The target, a death domain-containing protein from Oncorhynchus (possibly one domain of it): MDSSMYLYDVPPVLMEKFCKIIDSGDDSLGWRGLAARIVPSWTEVRRAERLEAIGKSPTRELIWSWAQQNKTVGDLVKVLEDMAHGRLLVMS

The starting binder, a nanobody of 113 residues: DVQLQASGGGSVQAGGSLRLSCVASQNIFSGAVLGWYRQVPGSQRERVALINDYHTGYAGSVEGRFTISRDNAKNSIYLQMNNLKPEDSAVYYCRARLIEEYWGQGTQVTVSS

Co-folded model of the target and the binder:
Amino acid sequence: MDSSMYLYDVPPVLMEKFCKIIDSGDDSLGWRGLAARIVPSWTEVRRAERLEAIGKSPTRELIWSWAQQNKTVGDLVKVLEDMAHGRLLVMS
Amino acid sequence: DVQLQASGGGSVQAGGSLRLSCVASQNIFSGAVLGWYRQVPGSQRERVALINDYHTGYAGSVEGRFTISRDNAKNSIYLQMNNLKPEDSAVYYCRARLIEEYWGQGTQVTVSS
């Protein structure tokens, strides 16, 4: 996937695979870690929690909302790298 | 090979409405990102509205005025354009993205003040 590709253009089958990985991750490397970096408010976090409770993907909704700001695959990779780096600092 | 046929453009006064249609030659809509883009001469095509299996999304300049929808049985997507403004004048293209992307030929929308 090209890093300049807009997130809203990522093929849905690939986006679904990514979302399943993040939705199953622990808090810091899961959808809550993602939400902490890309959404501005606890209202959005509460909405994502409600989606999870009814079996829907919180990550899919968070990414779609963020994608409407013309965010790219490269933008997402930077966030994921920051999540991984934050995990390493906590564990040390 | 997938072909997209766009129609429904025309001339309308500001404040008016138009409905664009796009029909695909094959049943490709499941799993695709579908949408409408527009272009004025000398500029890049810009995103207007998108739809996939889960969501719709709009450019900020059209949100609240335009509505994208689809009819999978007819292999069609639509763009309902309300409260049209002169800056909405453009050639409108439908697009389907799977692994490859496919474009329609475009339909002209002209909004006069």

The site was a mostly helical surface. On one side, target Arg60, Glu61 and Trp64 met the binder's CDR2 loop. On the other, target Tyr8 lay against binder Arg47 and Leu50, and target Asp9 formed a salt bridge with binder Arg95 in CDR3.

Residues below belong to the binder unless assigned to the target, and numbering runs sequentially along each chain rather than by an antibody scheme. Every structure and outcome was a computed prediction, not a laboratory measurement. Each candidate was built from, and compared with, the best design so far, called the reference.

## Candidate 1

Leu50→Asn + Tyr54→Thr: binding was predicted to deteriorate versus the reference. In CDR2, Leu50 had rested against target Tyr8, while Tyr54 had hydrogen-bonded to target Glu16 and leaned on target Arg60. With two small polar replacements, the binder could not be placed reliably. Lost packing was a plausible cause, though neither swap could be singled out.

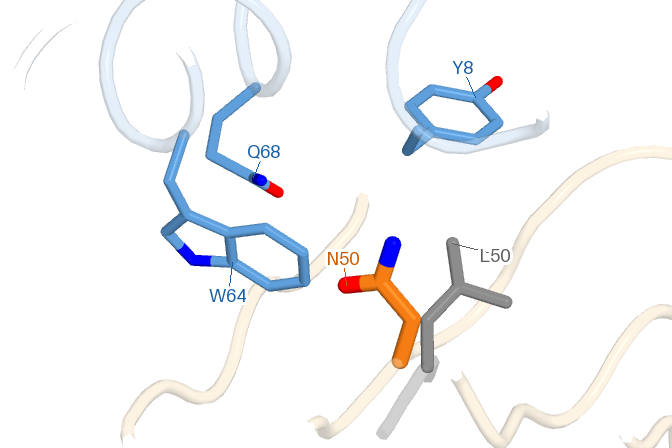
Leu50→Asn near target Tyr8, Trp64 and Gln68, with the old side chain gray, the new one orange and target residues blue. These views use one predicted model apiece and draw its polar contacts as dashes; some don't hold up in repeat predictions, and the text doesn't count them.

## Candidate 2

With Tyr54→Trp + Arg95→His, the binder's predicted hold on the target loosened. No dependable pose emerged. Tryptophan lacks the hydroxyl that tyrosine could offer target Glu16, and histidine, shorter than arginine and mostly neutral, is a poor salt-bridge partner for target Asp9. Either change may have mattered.

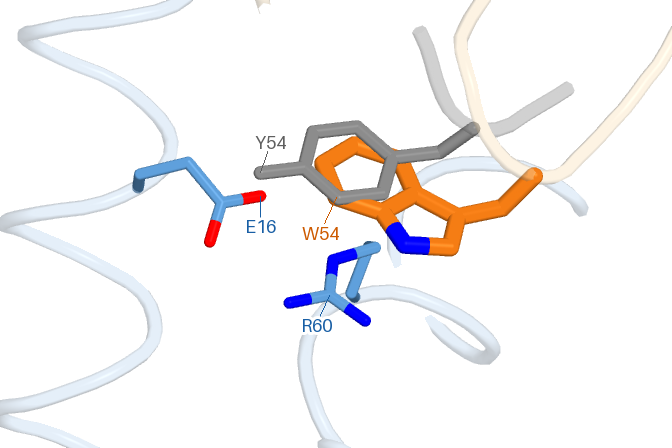
Tyr54→Trp beside target Glu16 and Arg60.

## Candidate 3

The Tyr54→Asn variant's affinity was estimated to be far lower than that of the reference. This lone swap left the binder's placement uncertain. Asparagine can form hydrogen bonds, but it probably lacked the reach and shape that had let tyrosine engage target Glu16 and Arg60 together.

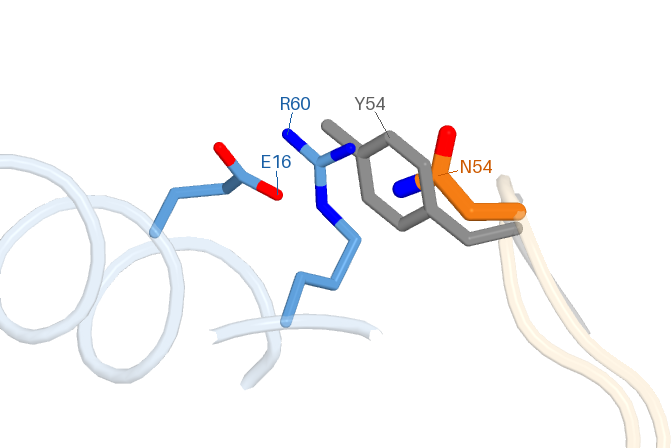
Tyr54→Asn with target Glu16 and Arg60.

## Candidate 4

For Ile99→Val, the prediction was that binding held about level. Neither side chain at this CDR3 position kept a consistent contact with the target, so trimming one carbon presumably changed little. The starting design remained the reference.

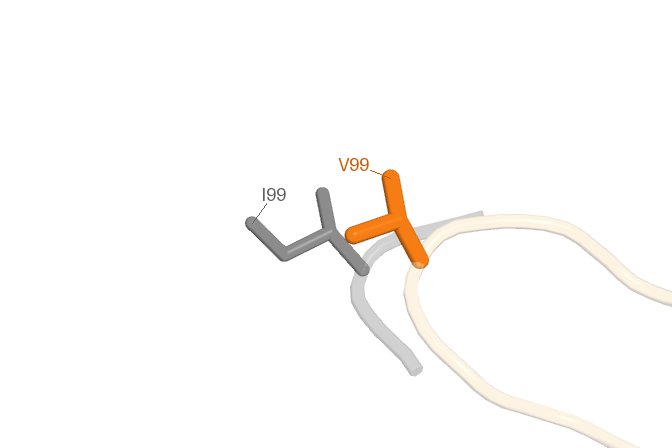
Ile99→Val, with no target residue near enough to draw.

## Candidate 5

Carrying Asn52→Asp + His55→Asn, the binder was expected to bind less readily. In CDR2, Asp52 settled against target Trp64, which Asn52 had only grazed. Asn55 kept histidine's hydrogen bond to target Glu61 and its contact with target Trp64, but no longer packed against target Arg60 and Glu61. Losing the ring's broad surface may have outweighed the gain, though the swaps were not separated.

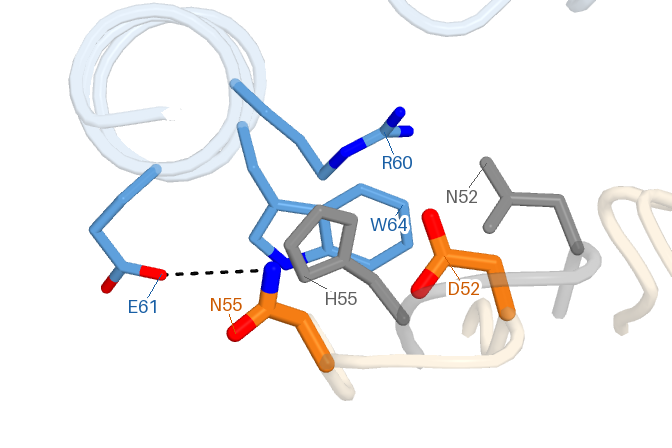
Asn52→Asp + His55→Asn among target Arg60, Glu61 and Trp64.

## Candidate 6

Leu50→Trp: modelled binding deteriorated sharply versus the reference. Leucine had fitted against target Tyr8, whereas tryptophan gave no trustworthy arrangement. Both are hydrophobic, which suggested that the space here could not accept a large, rigid double ring.

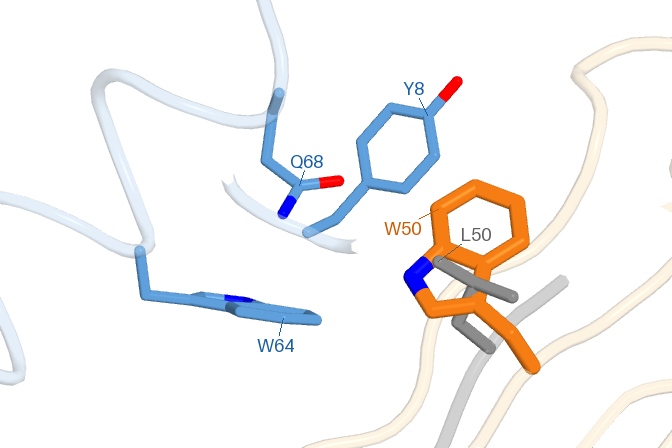
Leu50→Trp near target Tyr8, Trp64 and Gln68.

## Candidate 7

With Asn52→Phe + Leu98→Val, the computed hold on the target tightened. Where Asn52 had brushed target Trp64, Phe52 nestled among target Pro12, Glu16, Arg60 and Trp64. A phenyl ring suits such a spot, since even charged side chains have nonpolar stems to lie against. In CDR3, Leu98 had skimmed target Pro11, and Val98 lightly met target Pro12 and Val13 as well.

Elsewhere, framework Tyr37 gained a hydrogen bond to target Asp9, and Asp53 a salt bridge to target Arg60. Tyr54 shifted from target Arg60 to target Lys56, and His55 lost its hydrogen bond to target Glu61. Neither swap was tested alone, so the gain belonged to the pair, and both entered the new reference.

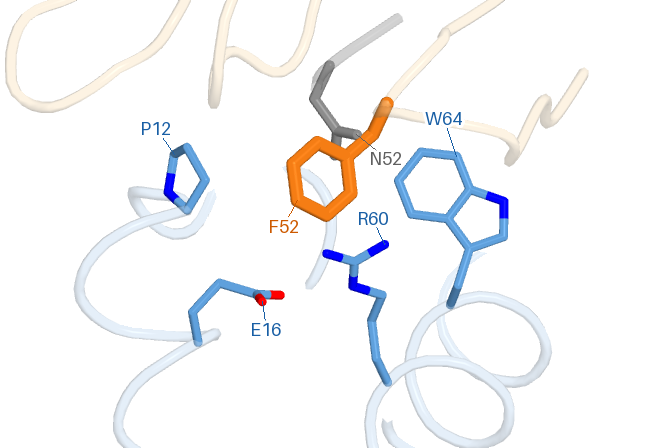
Asn52→Phe among target Pro12, Glu16, Arg60 and Trp64.

## Candidate 8

The affinity of the Leu50→Phe + Tyr58→Trp variant was estimated to be far below that of the reference. Phe50 kept leucine's contacts with target Tyr8 and Trp64 and added target Gln68, which CDR2 position 58 only grazed before and after. Other contacts appeared nearby, but Tyr54 left target Lys56, and two hydrogen bonds vanished: from Arg47 to target Gln68, and from the Thr56 backbone to target Trp64. The extra bulk may have pushed these polar partners out of alignment.

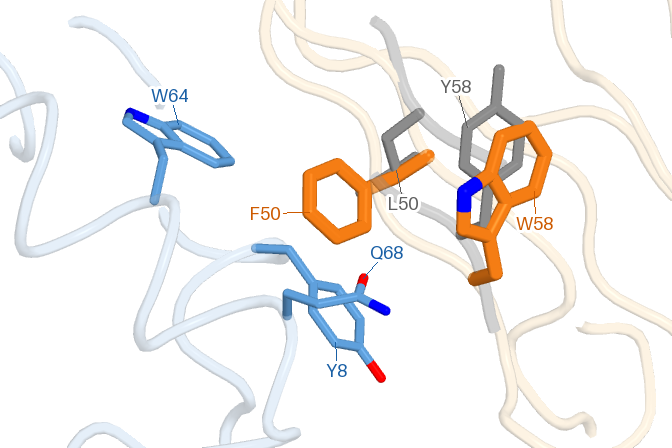
Leu50→Phe + Tyr58→Trp with target Tyr8, Trp64 and Gln68.

## Candidate 9

For Tyr54→Lys + Arg95→Tyr, the prediction was that binding worsened greatly. Without a reliable pose, only the old contacts offered clues. Lysine would put a positive charge where Tyr54 had lain against target Lys56, inviting repulsion, and neutral Tyr95 could not replace the salt bridge to target Asp9.

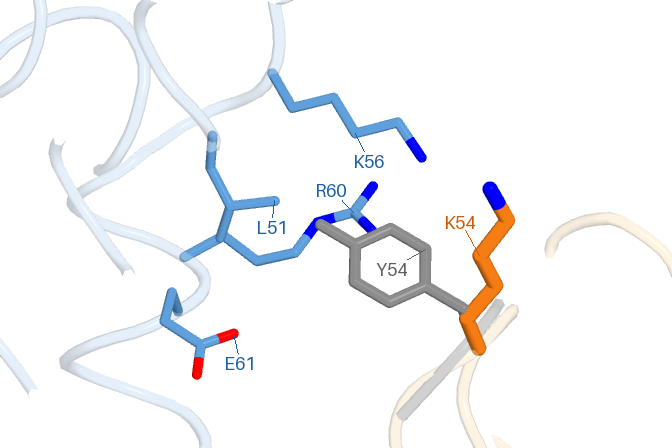
Tyr54→Lys, with the variant laid onto the earlier design's pose, near target Leu51, Lys56, Arg60 and Glu61.

## Candidate 10

Carrying Gly31→Gln + Leu50→Arg, the binder was expected to bind far less readily. Its position on the target was unresolved. Gly31 in CDR1 had just reached target Pro12, and Leu50 had sat against target Tyr8 and Trp64. Glutamine might have crowded the first spot, or long, charged arginine might have fitted poorly in the second.

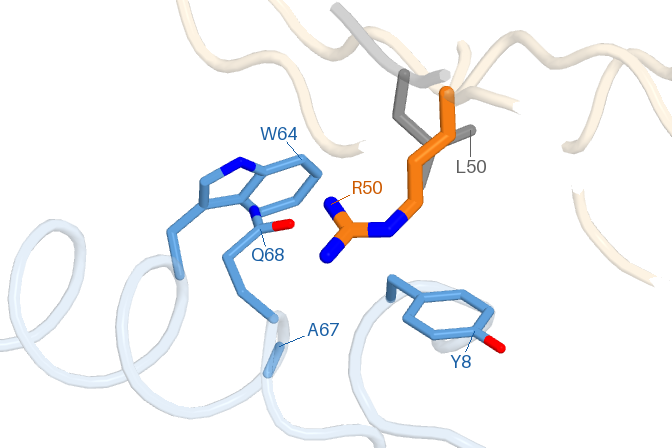
Leu50→Arg near target Tyr8, Trp64, Ala67 and Gln68.

## Candidate 11

Asp53→Trp + Val98→Tyr: predicted binding deteriorated steeply versus the reference. Tryptophan removed the CDR2 charge that had paired with target Arg60, and tyrosine added bulk where valine had skimmed target Pro11, Pro12 and Val13. No credible pose showed which mattered more.

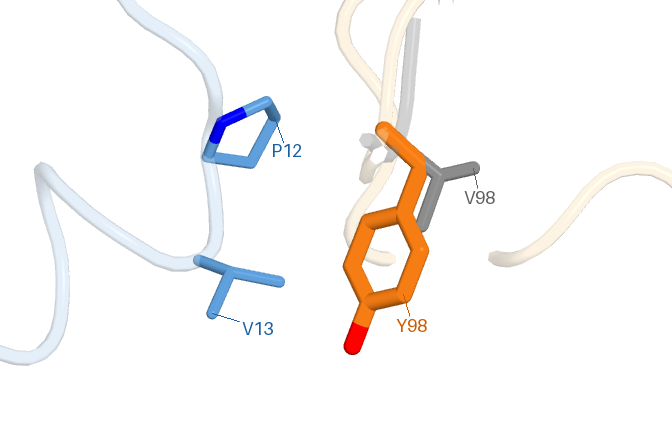
Val98→Tyr beside target Pro12 and Val13.

## Candidate 12

With Ala32→Met + Asp53→Trp, the modelled hold loosened greatly. Again the binder had no well-defined placement. Two large setbacks sharing Trp53 cast suspicion on losing the salt bridge to target Arg60. However, methionine could also have crowded CDR1, where Ala32 had made faint contact with target Pro12.

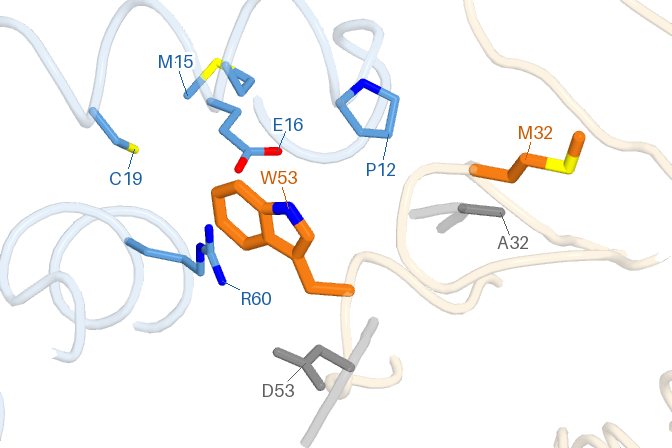
Ala32→Met + Asp53→Trp near target Pro12, Met15, Glu16, Cys19 and Arg60.

## Candidate 13

The Phe52→Met + Ile99→Tyr variant's affinity was estimated to be much lower than the reference's. Met52 retained only target Trp64 from the ring's former partners. Tyr99 lay against target Pro11 and Leu14, where isoleucine had brushed target Pro11 and Val13. His55 also regained its hydrogen bond to target Glu61, and Arg97 met target Pro12. These additions may have been worth less than a well-seated ring at position 52, although Tyr99 could itself have done harm.

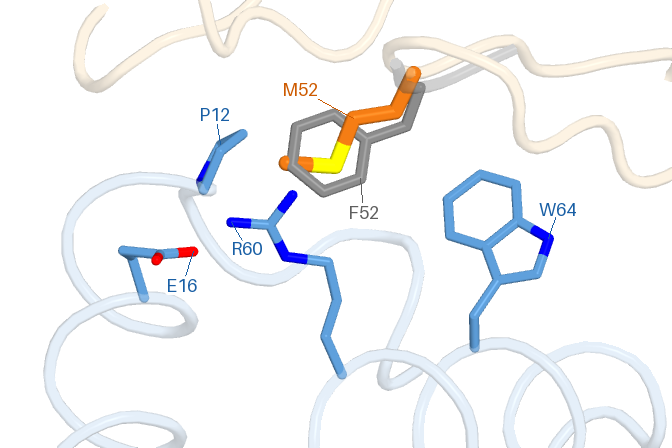
Phe52→Met among target Pro12, Glu16, Arg60 and Trp64.

## Candidate 14

For Val33→Thr + Val98→Leu, the prediction was that binding improved. In CDR1, Val33 had rested on target Pro12, whereas the similarly sized but more polar Thr33 only grazed target Tyr8 and Pro12. Leu98, the starting residue restored, kept light contact with target Pro11 and Pro12 but not Val13. These contacts did not explain the gain. Both swaps were carried into the new reference.

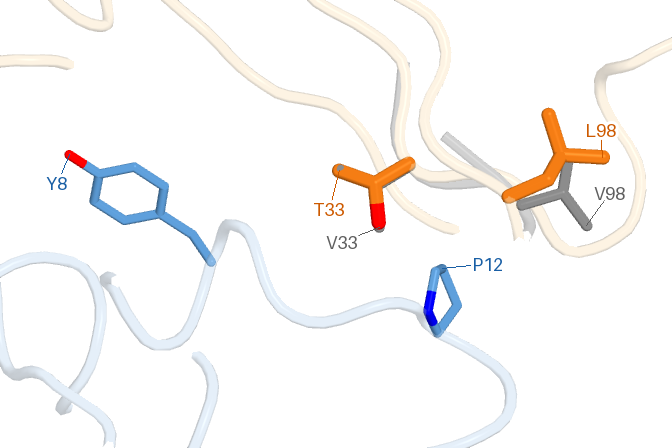
Val33→Thr + Val98→Leu with target Tyr8 and Pro12.

## Candidate 15

Carrying Asp53→Leu, the binder was expected to bind much less readily. Leucine lay against target Met15, Glu16 and Arg60 but could not keep aspartate's salt bridge to that arginine. Phe52 traded target Pro12 for target Tyr8 and Ile63, Arg47 switched a hydrogen bond from target Gln68 to target Tyr8, and Tyr37 lost its bond to target Asp9. This single swap suggested that the charge pair helped position the whole interface, a job that nonpolar contact did not take over.

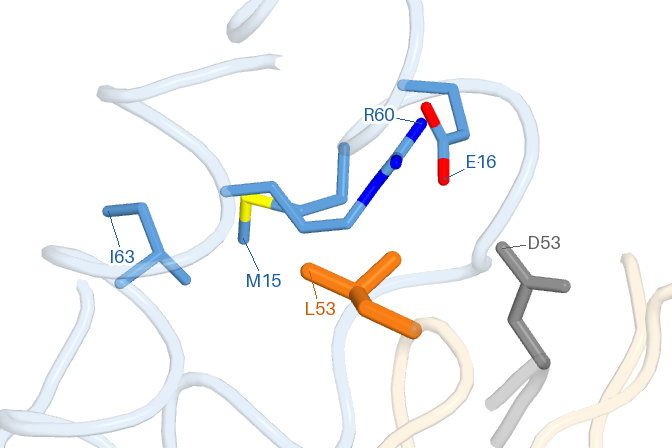
Asp53→Leu, with the old binder laid onto the new pose, near target Met15, Glu16, Arg60 and Ile63.

## Candidate 16

Arg97→Leu: computed binding improved over the reference. In CDR3, arginine had hydrogen-bonded to the backbone of target Asp9 and leaned on target Pro11. Leucine gave up that bond but fitted against target Asp9, Pro11 and Pro12. Adjacent prolines present a largely nonpolar surface, which probably suited a compact hydrophobic side chain better than a flexible charged one. This candidate became the reference.

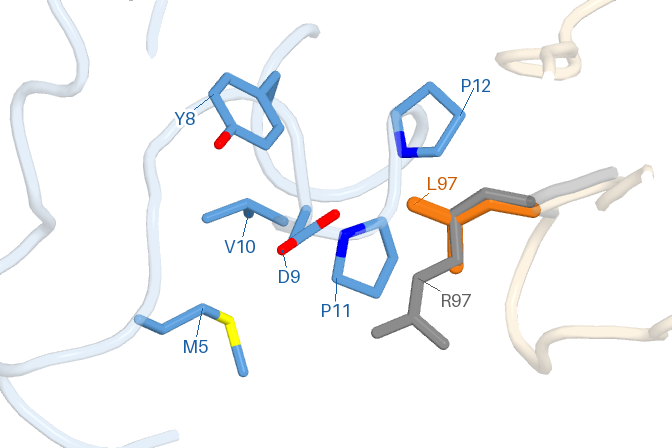
Arg97→Leu beside target Met5, Tyr8, Asp9, Val10, Pro11 and Pro12.

## Candidate 17

With Ile99→Val, the predicted hold was essentially unchanged. Both side chains only skimmed target Pro11 and Val13, consistent with a position at the rim. Arg47 lost a hydrogen bond to the backbone of target Gln68 at no evident cost. The swap was not kept.

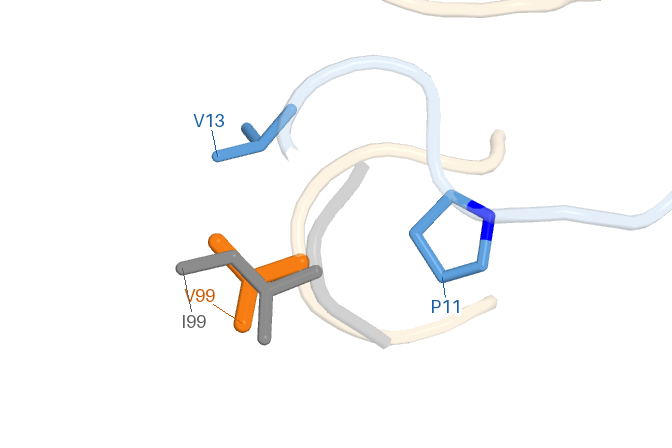
Ile99→Val near target Pro11 and Val13.

## The resulting design

The best design overall was candidate 16: DVQLQASGGGSVQAGGSLRLSCVASQNIFSGATLGWYRQVPGSQRERVALIFDYHTGYAGSVEGRFTISRDNAKNSIYLQMNNLKPEDSAVYYCRALLIEEYWGQGTQVTVSS

It differed from the start by Val33→Thr + Asn52→Phe + Arg97→Leu. Its predicted binding was far better than the starting design's, and its interface was modelled with confidence.

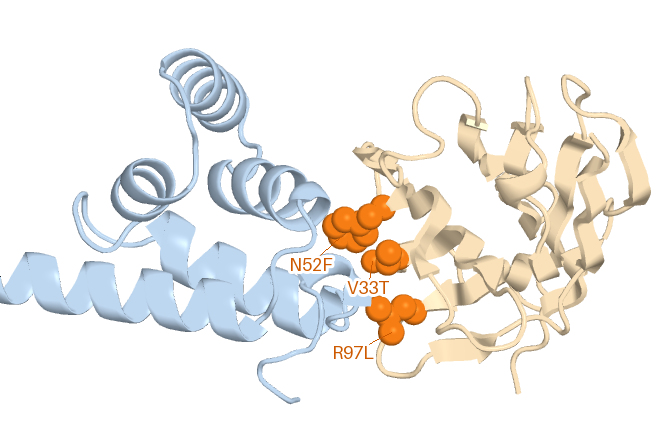
The whole final complex, with the target pale blue, the binder pale orange and side chains that differ from the start as orange spheres.

## What this target wanted

The predictions favored well-fitted nonpolar side chains at three binder positions: phenylalanine at 52 among target Pro12, Glu16, Arg60 and Trp64, leucine at 97 over target Pro11 and Pro12, and leucine at 50 against target Tyr8 and Trp64.

Around these, they favored matched polar partners: acidic Asp53 for target Arg60, and basic Arg95 with hydrogen-bonding Tyr37 for target Asp9. Framework Arg47 bonded to target Gln68 and Asn70, the Thr56 backbone bonded to target Trp64, and the rings of Tyr54 and His55 supplied further packing. Thr33 and Leu98 were favored as a pair, while position 99 accepted isoleucine or valine.

The clearest things to avoid, each shown by a single swap, were tryptophan's bulk at 50, a short asparagine at 54 and an uncharged leucine at 53. Paired swaps also argued, less directly, against replacing Phe52, His55 or Arg95. Added contacts were generally not favored when they came at the price of a salt bridge or a well-seated ring.